How can an antibody grip a surface that mixes acidic loops, flexible basic side chains and nonpolar patches? Burying a charge costs hydration, so a binder must offer polar partners while also fitting the greasy parts. The target here is the CRISPR-associated endoribonuclease Cas2 from a Leptospiraceae bacterium, and the binder is an antibody Fv. Every structure and binding outcome below comes from computation, with nothing measured.

Target: MKNLWIISYDISNPKRLRKVAKFLEGYGTRIQESVFKVYVNDRDIEKIKWELTKKIEEIDSIFYFRFCNSCAERIQNQNPKLFQFDKDLTFRIF

Starting design: VH: EVQLQQSGAELVRPGALVKLSCKASGFTLARKRIHWVKQRPEQGLEWIGWILSAKRVIIYDPRFRGKASITADTSSNTAYLQLSSLTSEDAAVYYCATGARGIAGTPYYWGQGTTLTVSA VL: DIQMTQSPSSLFASLGGKVTITCKASQDITGELAWFQHKPGKGPRLLIHYAKHLAPGIPSRFSGSGSGRDYSFSISNLEPEDIATYYCLQLSNGMTFGGGTKLEIK

Predicted structure:
Amino acid sequence: MKNLWIISYDISNPKRLRKVAKFLEGYGTRIQESVFKVYVNDRDIEKIKWELTKKIEEIDSIFYFRFCNSCAERIQNQNPKLFQFDKDLTFRIF
Amino acid sequence: EVQLQQSGAELVRPGALVKLSCKASGFTLARKRIHWVKQRPEQGLEWIGWILSAKRVIIYDPRFRGKASITADTSSNTAYLQLSSLTSEDAAVYYCATGARGIAGTPYYWGQGTTLTVSA
Amino acid sequence: DIQMTQSPSSLFASLGGKVTITCKASQDITGELAWFQHKPGKGPRLLIHYAKHLAPGIPSRFSGSGSGRDYSFSISNLEPEDIATYYCLQLSNGMTFGGGTKLEIK
Repeated sequence: MKNLWIISYDISNPKRLRKVAKFLEGYGTRIQESVFKVYVNDRDIEKIKWELTKKIEEIDSIFYFRFCNSCAERIQNQNPKLFQFDKDLTFRIF
Repeated sequence: EVQLQQSGAELVRPGALVKLSCKASGFTLARKRIHWVKQRPEQGLEWIGWILSAKRVIIYDPRFRGKASITADTSSNTAYLQLSSLTSEDAAVYYCATGARGIAGTPYYWGQGTTLTVSA
Repeated sequence: DIQMTQSPSSLFASLGGKVTITCKASQDITGELAWFQHKPGKGPRLLIHYAKHLAPGIPSRFSGSGSGRDYSFSISNLEPEDIATYYCLQLSNGMTFGGGTKLEIK
């Protein structure tokens, strides 16, 4: 079963930041400078966490927010063109 | 080489306060999470919290809020665990620990432990 | 607050044998689980991180598996040096050790 995950990170080093962003682009879409949305099952999120721990240092921080589909539909965006949840994984350019 | 050198054993009285130290060598303490862990024979290992000085973040397990105070001195590359209002339940071995490259956030390097005894 | 239930609390095994220890989390921890070995007078030793990945220098006779809430740790080809207490640790939200498993070898 797939869930929406919002992955938010704070990485100060430019090389590590770019590596993390490039990796996450393989799974989903950037919705803010350091925030990605991914729609993945539990196995893929476990793999994401494993791969990210190898790319970051302890000074860096990553949050993982899991949403059920009904909770994901209730996410509000004050600027609506930046984020829209679509259960069918239709991506839109923001 | 990464090393964590902890202060020596402490014998203290109930109600007193103690400050345990953990001196880092081989890395900059401020840039890594320094964990504190309590070990009692019957209760096993208990995570107390960690400090990341470079981000000015300290996280405590709720069971240790009000009991433990974690600090660090970046000029001496040393972390501290302060325990207040000591009781027999605070008698334990206390460890500090930090992570490693590729396993960030997981305690990997450990100090030798500091034994705290609380006398009647 | 995530609770960890580790089983069994103690066990006996024979040299060359295999043992399995389990940990159950009170909620899904998505593979954020480590296994430690602890011997008296020493700090804990990381064996497995992220459920199934060996820490540096750890022999492959140690293994981990599981997902969600349910995790297992095994030692095969038991050696006398494996006499220790073993702990799981969840790192998904805060950190919580399991209650420990004391391993004795006959």

Binder residues are marked VH or VL and numbered sequentially along each chain; unmarked residues are the target's.

Trial 1. Are arginine in place of VH Leu52, histidine in place of VH Ala104 and tryptophan in place of VL Glu32 tolerated without loss of affinity? The leucine grazes Glu58 and Ile59, the alanine packs against Glu58, and the glutamate forms a salt bridge with Lys49.

Prediction: No, much affinity is lost, and no reliable pose emerges. Removing the partner of Lys49 is one plausible cause.

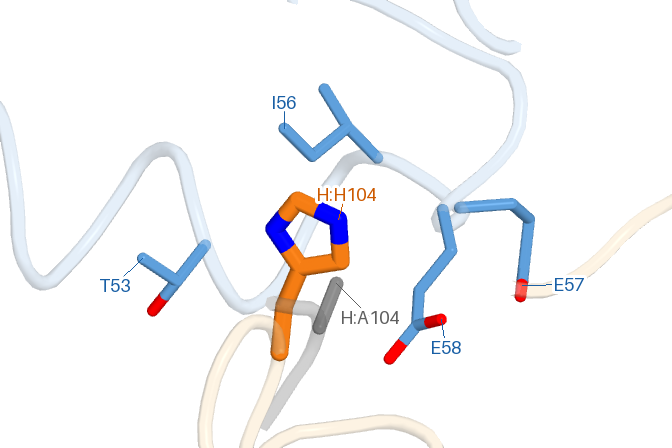
Histidine in place of VH Ala104 by Thr53 and Ile56–Glu58, with the old side chain gray, the new orange and the target blue. In every panel, a dashed line is a polar contact in that particular model; the text follows the consensus of the predictions, so the two can differ.

Trial 2. Would tyrosine in place of VH Arg31, proline in place of VH Ala104 and isoleucine in place of VL Thr30 alter binding? The arginine lies near like-charged Arg16, the alanine meets Glu58, and the threonine touches Trp5 and Ile45 and hydrogen-bonds to Lys49.

Prediction: Yes, binding weakens, and the pose is uncertain. Isoleucine lacks threonine's hydroxyl, which may matter.

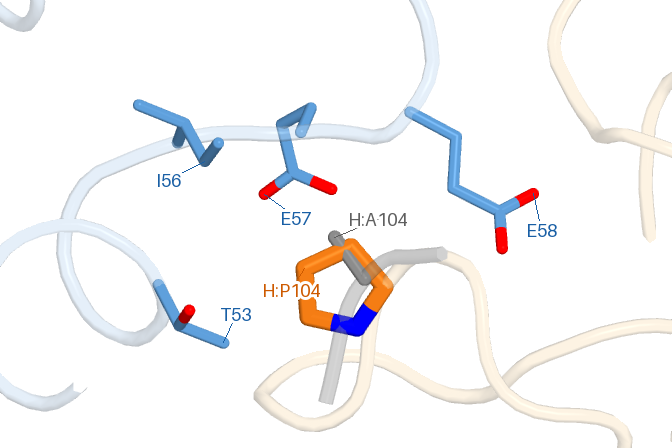
Proline in place of VH Ala104, with Thr53 and Ile56–Glu58.

Trial 3. What impact do tyrosine in place of VH Arg31, proline in place of VH Ala104 and valine in place of VL Gly31 have on binding strength? The old residues respectively neighbor Arg16, rest on Glu58 and skim Glu46.

Prediction: Strength increases, and this becomes the running best. Tyrosine packs against Ile59, valine against Glu46, and proline across Thr53, Ile56, Glu57 and Glu58. Broader packing and relief of charge repulsion probably help. The contrast with trial 2 points to keeping VL Thr30, adding the valine, or both.

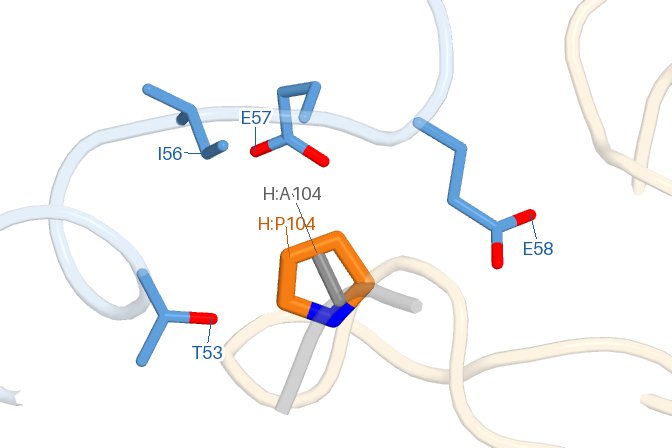
Proline in place of VH Ala104, beside Thr53 and Ile56–Glu58.

Trial 4. Might tryptophan in place of VH Tyr31, glutamate in place of VL Asp28 and serine in place of VL Val31 make a weaker binder? These positions currently touch Ile59, pair with Arg66 and contact Glu46, respectively.

Prediction: Yes, a much weaker one. With no dependable pose, contacts cannot explain why.

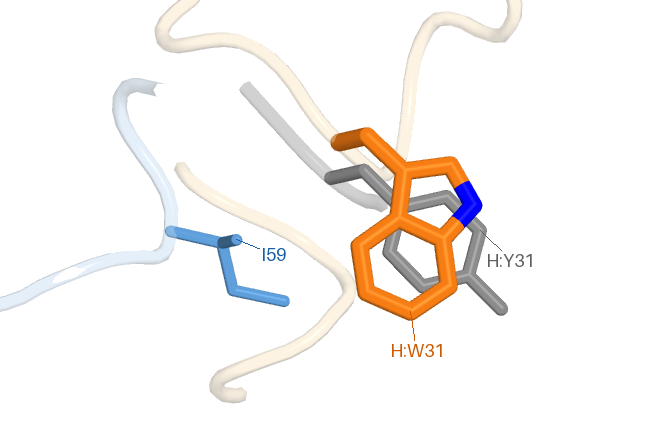
Tryptophan in place of VH Tyr31, with Ile59.

Trial 5. Is a variant with tyrosine in place of VH Gly99, threonine in place of VL Val31 and lysine in place of VL Tyr50 a weaker or stronger partner? The glycine's backbone hydrogen-bonds to Glu58, the valine meets Glu46, and the tyrosine covers Lys49, Trp50 and Thr53.

Prediction: Far weaker, it appears, with no settled pose. Lysine gives up an aromatic face and may repel Lys49.

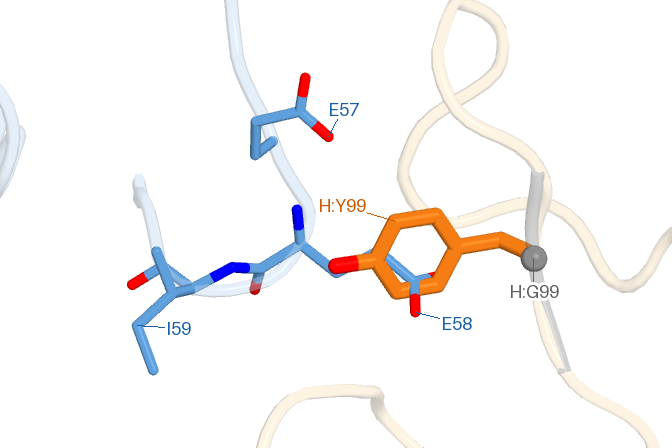
Tyrosine in place of VH Gly99, overlaid on the earlier pose near Glu57–Ile59.

Trial 6. Can leucine in place of VH Tyr31 and histidine in place of VL Val31 be tolerated without losing affinity? The outgoing residues lie against Ile59 and Glu46, respectively.

Prediction: No, affinity falls sharply. The model finds no trustworthy pose, leaving the cause open.

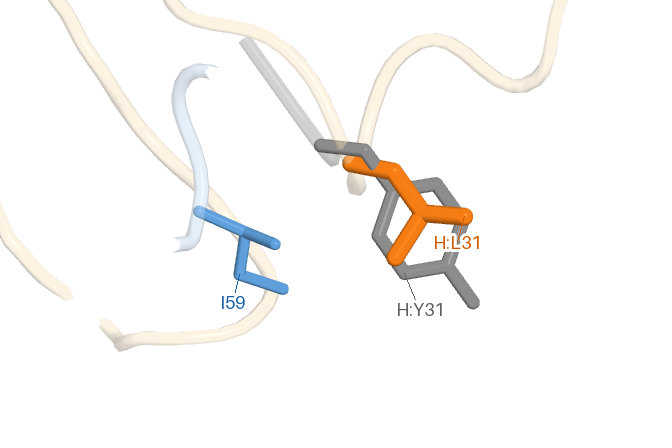
Leucine in place of VH Tyr31, with Ile59.

Trial 7. Would serine in place of VH Gly99, asparagine in place of VH Pro104 and asparagine in place of VL Val31 change binding? The glycine bonds to Glu58, the proline spans Thr53 and Ile56–Glu58, and the valine touches Glu46.

Prediction: Yes, it is far weaker, in a different pose. Serine hydrogen-bonds to Glu58, VH Asn104 meets Ile59, and VL Asn31 has no stable contact. The polar replacements apparently cannot make up for the lost packing.

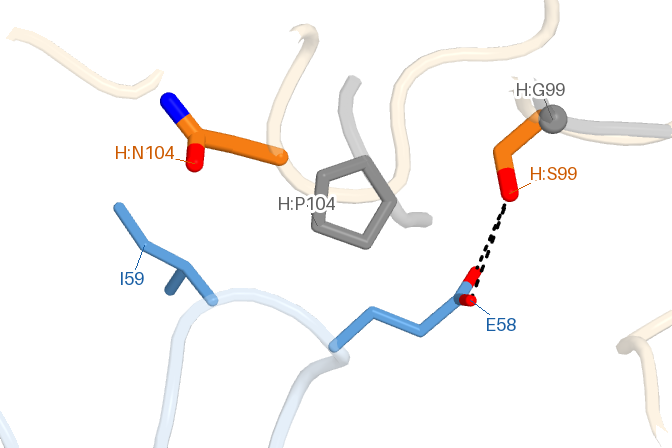
Asparagine in place of VH Pro104 and serine in place of VH Gly99 near Glu58 and Ile59, with the old binder overlaid on the new pose.

Trial 8. How do valine in place of VH Tyr31, isoleucine in place of VL Val31 and glutamate in place of VL Tyr50 affect binding strength? The originals contact, in turn, Ile59, Glu46, and the helical patch of Lys49, Trp50 and Thr53.

Prediction: Strength drops greatly, and no pose is convincing. Both charges tried at VL position 50 accompany large losses, suggesting that the ring matters, though neither is tested alone.

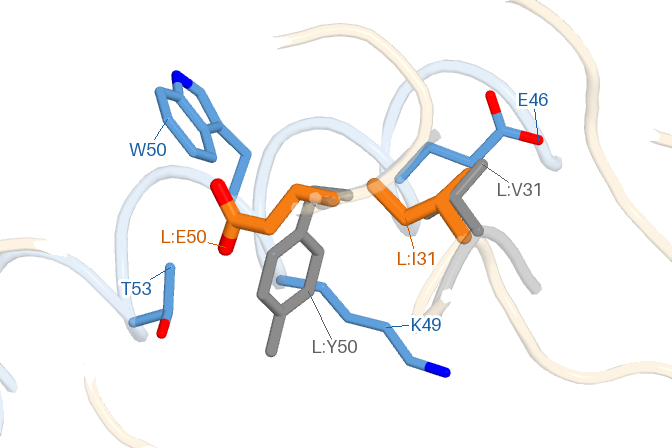
Glutamate in place of VL Tyr50 and isoleucine in place of VL Val31, overlaid on the earlier pose by Glu46, Lys49, Trp50 and Thr53.

Trial 9. Do methionine in place of VH Ala54, histidine in place of VH Gly99 and glutamate in place of VL Asp28 weaken the binder? The alanine brushes Ile59, the glycine bonds to Glu58, and the aspartate pairs with Arg66.

Prediction: Yes, it is weaker. Glutamate keeps the salt bridge, while methionine finds no steady partner. Histidine packs against Glu58, but the backbone hydrogen bonds from VH positions 99 and 105 to that residue disappear, a likely cost.

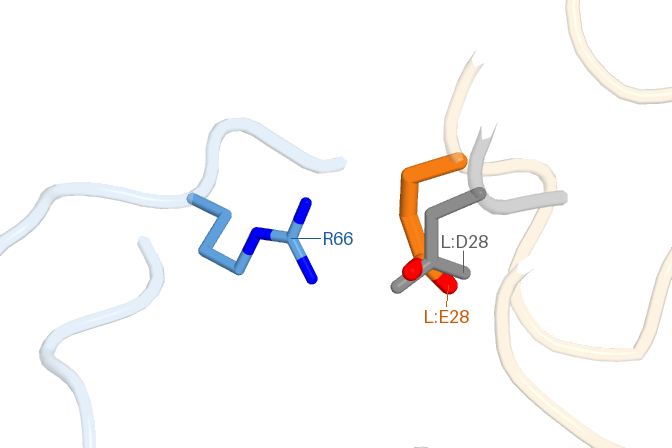
Glutamate in place of VL Asp28, with Arg66.

Trial 10. Do lysine in place of VH Pro104 and asparagine in place of VL Thr30 give a weaker or stronger partner? The proline covers Thr53 and Ile56–Glu58; the threonine hydrogen-bonds to Arg66 and, through its backbone, to Lys49.

Prediction: Much weaker, apparently, and without a credible pose. Nearby acids do not guarantee that lysine fits, though either mutation could be responsible.

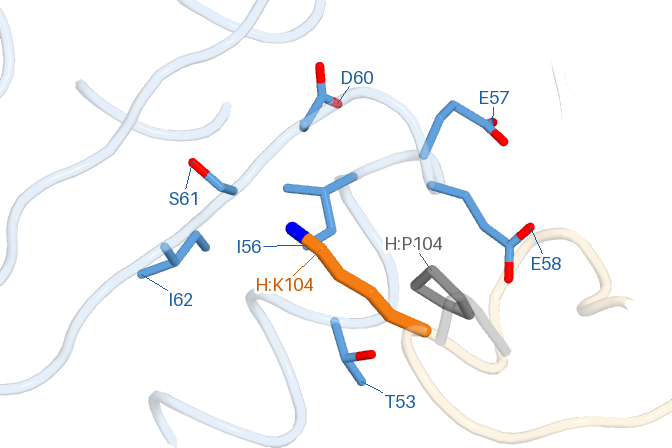
Lysine in place of VH Pro104, overlaid on the earlier pose near Thr53, Ile56–Glu58 and Asp60.

Trial 11. Are threonine in place of VH Ile58 and phenylalanine in place of VH Pro104 tolerated without loss of affinity? The isoleucine has no lasting target contact; the proline sits on Thr53 and Ile56–Glu58.

Prediction: Yes, affinity even improves, and both mutations enter the running best. Phenylalanine covers the same residues, perhaps more fully, and VL Thr30 picks up packing against Trp5. The new threonine stays clear of the target but could act indirectly.

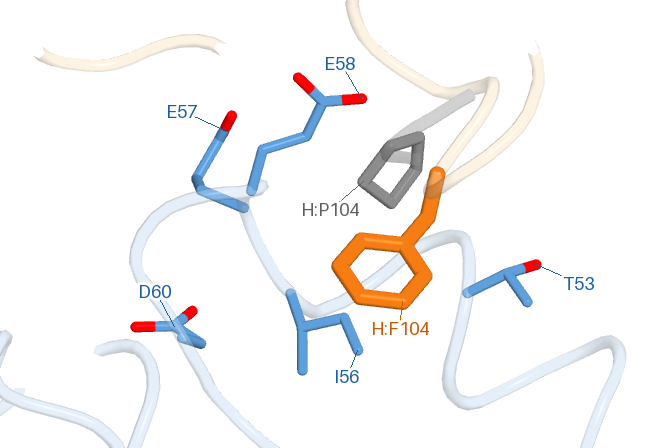
Phenylalanine in place of VH Pro104, with Thr53, Ile56–Glu58 and Asp60.

Trial 12. Would histidine in place of VH Phe104, glycine in place of VL Val31 and arginine in place of VL Met95 make binding any different? The phenylalanine covers Thr53 and Ile56–Glu58, the valine meets Glu46, and the methionine has no steady contact.

Prediction: No, essentially no different, so the running best stays. Histidine loses Thr53 but retains the loop contacts and hydrogen-bonds to the Ile56 backbone, possibly compensating. Glycine only grazes Glu46, and arginine remains unengaged.

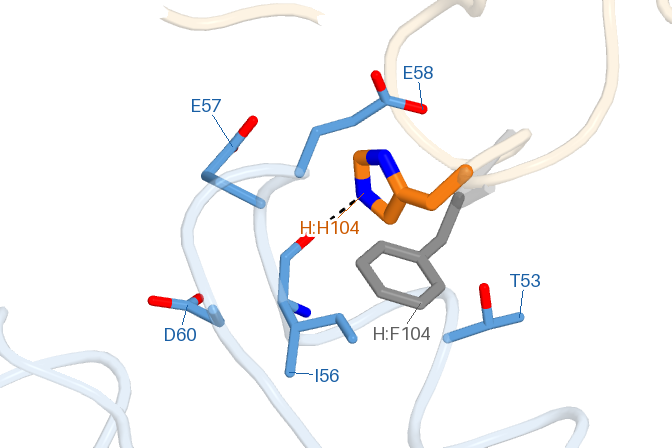
Histidine in place of VH Phe104, with Thr53, Ile56–Glu58 and Asp60.

Trial 13. What happens to binding strength with proline in place of VH Phe104, asparagine in place of VL Asp28 and valine in place of VL Thr30? The phenylalanine spans Thr53 and Ile56–Glu58, the aspartate pairs with Arg66, and the threonine touches Trp5 and Lys49.

Prediction: It decreases. Proline reaches only Glu58, valine only Lys49, and neutral asparagine loses Arg66. The missing salt bridge and thinner packing probably both count.

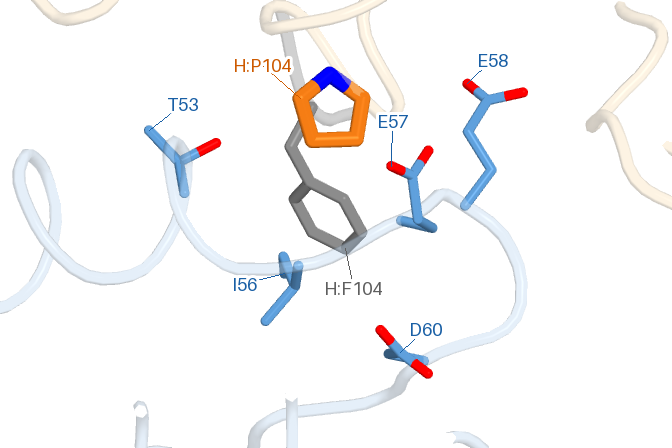
Proline in place of VH Phe104, with Thr53, Ile56–Glu58 and Asp60.

Trial 14. Might proline in place of VH Phe104, threonine in place of VH Gly105 and phenylalanine in place of VL Leu91 make this binder weaker? VH Phe104 covers Thr53 and Ile56–Glu58, the glycine's backbone bonds to Glu58, and the leucine makes no steady contact.

Prediction: Stronger, in fact, and all three are carried forward. Proline keeps the whole patch, threonine merely brushes Thr53, and VL Phe91 has no stable contact. VH Arg33 gains a hydrogen bond to the Glu58 backbone, and VH Lys55 a salt bridge with Asp10. The mutations may help by reseating neighboring loops.

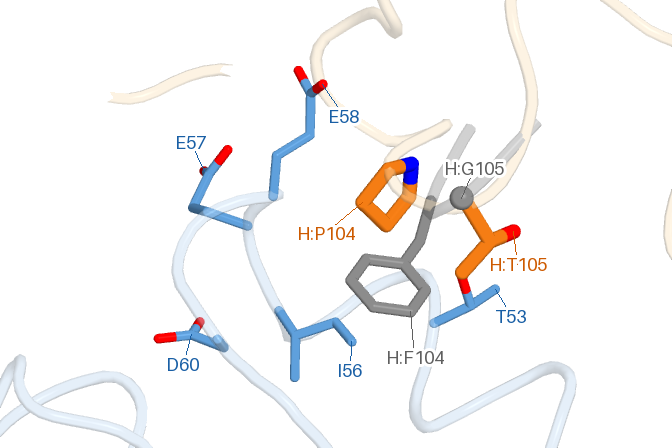
Proline in place of VH Phe104 and threonine in place of VH Gly105, with Thr53, Ile56–Glu58 and Asp60.

Trial 15. Is a variant with tyrosine in place of VH Pro104 and methionine in place of VL Glu32 a weaker or stronger partner? The proline rests on Thr53 and Ile56–Glu58, and the glutamate pairs with Lys49.

Prediction: Weaker, it appears. Tyrosine only skims Thr53 and Glu58, and methionine touches Lys49 without balancing its charge. VH Arg101 also loses its salt bridge to Glu57, and VH Arg33 a backbone bond to Glu58. Diminished polar pairing is a likely reason.

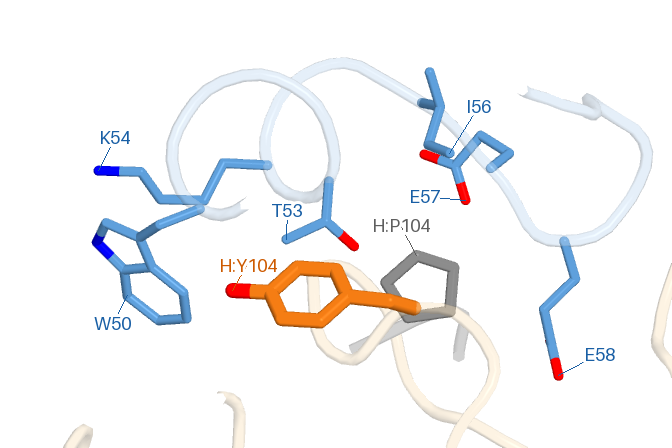
Tyrosine in place of VH Pro104, with Trp50, Thr53, Lys54 and Ile56–Glu58.

Trial 16. Does affinity tolerate arginine in place of VH Lys32, tryptophan in place of VH Arg33 and lysine in place of VH Gly99? The old lysine forms a salt bridge with Glu58, the old arginine hydrogen-bonds to Glu58 and Asp60, and the glycine bonds to Glu58.

Prediction: No, the loss is large, with no reliable pose. Enlarging three partners of Glu58 at once may disrupt its hydrogen-bond network.

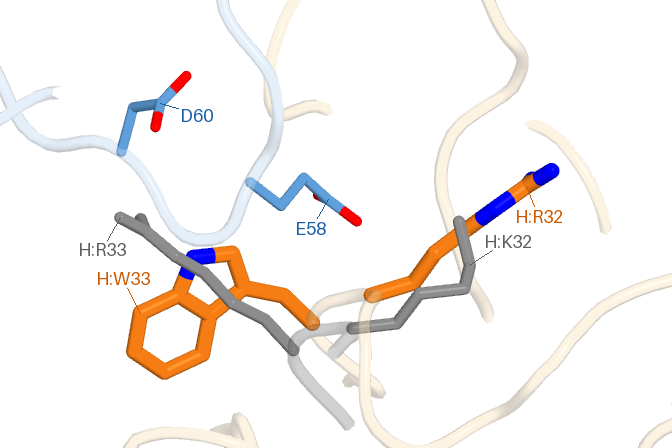
Tryptophan in place of VH Arg33 and arginine in place of VH Lys32, with Glu58 and Asp60.

The best design overall comes from trial 14 and is predicted to bind far better than the start. It carries VH Tyr31, Thr58, Pro104 and Thr105, together with VL Val31 and Phe91.

Final design: VH: EVQLQQSGAELVRPGALVKLSCKASGFTLAYKRIHWVKQRPEQGLEWIGWILSAKRVTIYDPRFRGKASITADTSSNTAYLQLSSLTSEDAAVYYCATGARGIPTTPYYWGQGTTLTVSA VL: DIQMTQSPSSLFASLGGKVTITCKASQDITVELAWFQHKPGKGPRLLIHYAKHLAPGIPSRFSGSGSGRDYSFSISNLEPEDIATYYCLQFSNGMTFGGGTKLEIK

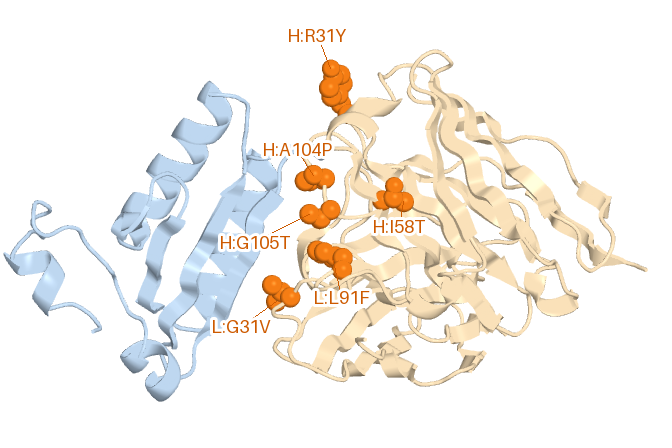
The final complex, with the target pale blue, the binder pale orange and side chains that differ from the start as orange spheres.

What does this target want? The predictions favor surrounding Glu58 with donors: VH Lys32, Arg33, Thr98 and the backbone of Gly99. They also favor complementary charges, with VH Arg101 at Glu57, VH Lys55 at Asp10, VL Asp28 at Arg66 and VL Glu32 at Lys49.

For packing, they favor proline or phenylalanine at VH position 104 over Thr53 and Ile56–Glu58, with histidine workable in one combination. VH Leu52 rests on Ile59. VL Tyr50 covers the helix, VL His49 and His53 meet Trp50, and VL Thr30 fits by Trp5 and Lys49. Valine or glycine suits VL position 31.

They disfavor neutralizing the two VL acids, putting a charge at VL position 50, replacing VL Thr30 or enlarging VH Gly99. Because every trial combines mutations, each of these preferences remains an inference.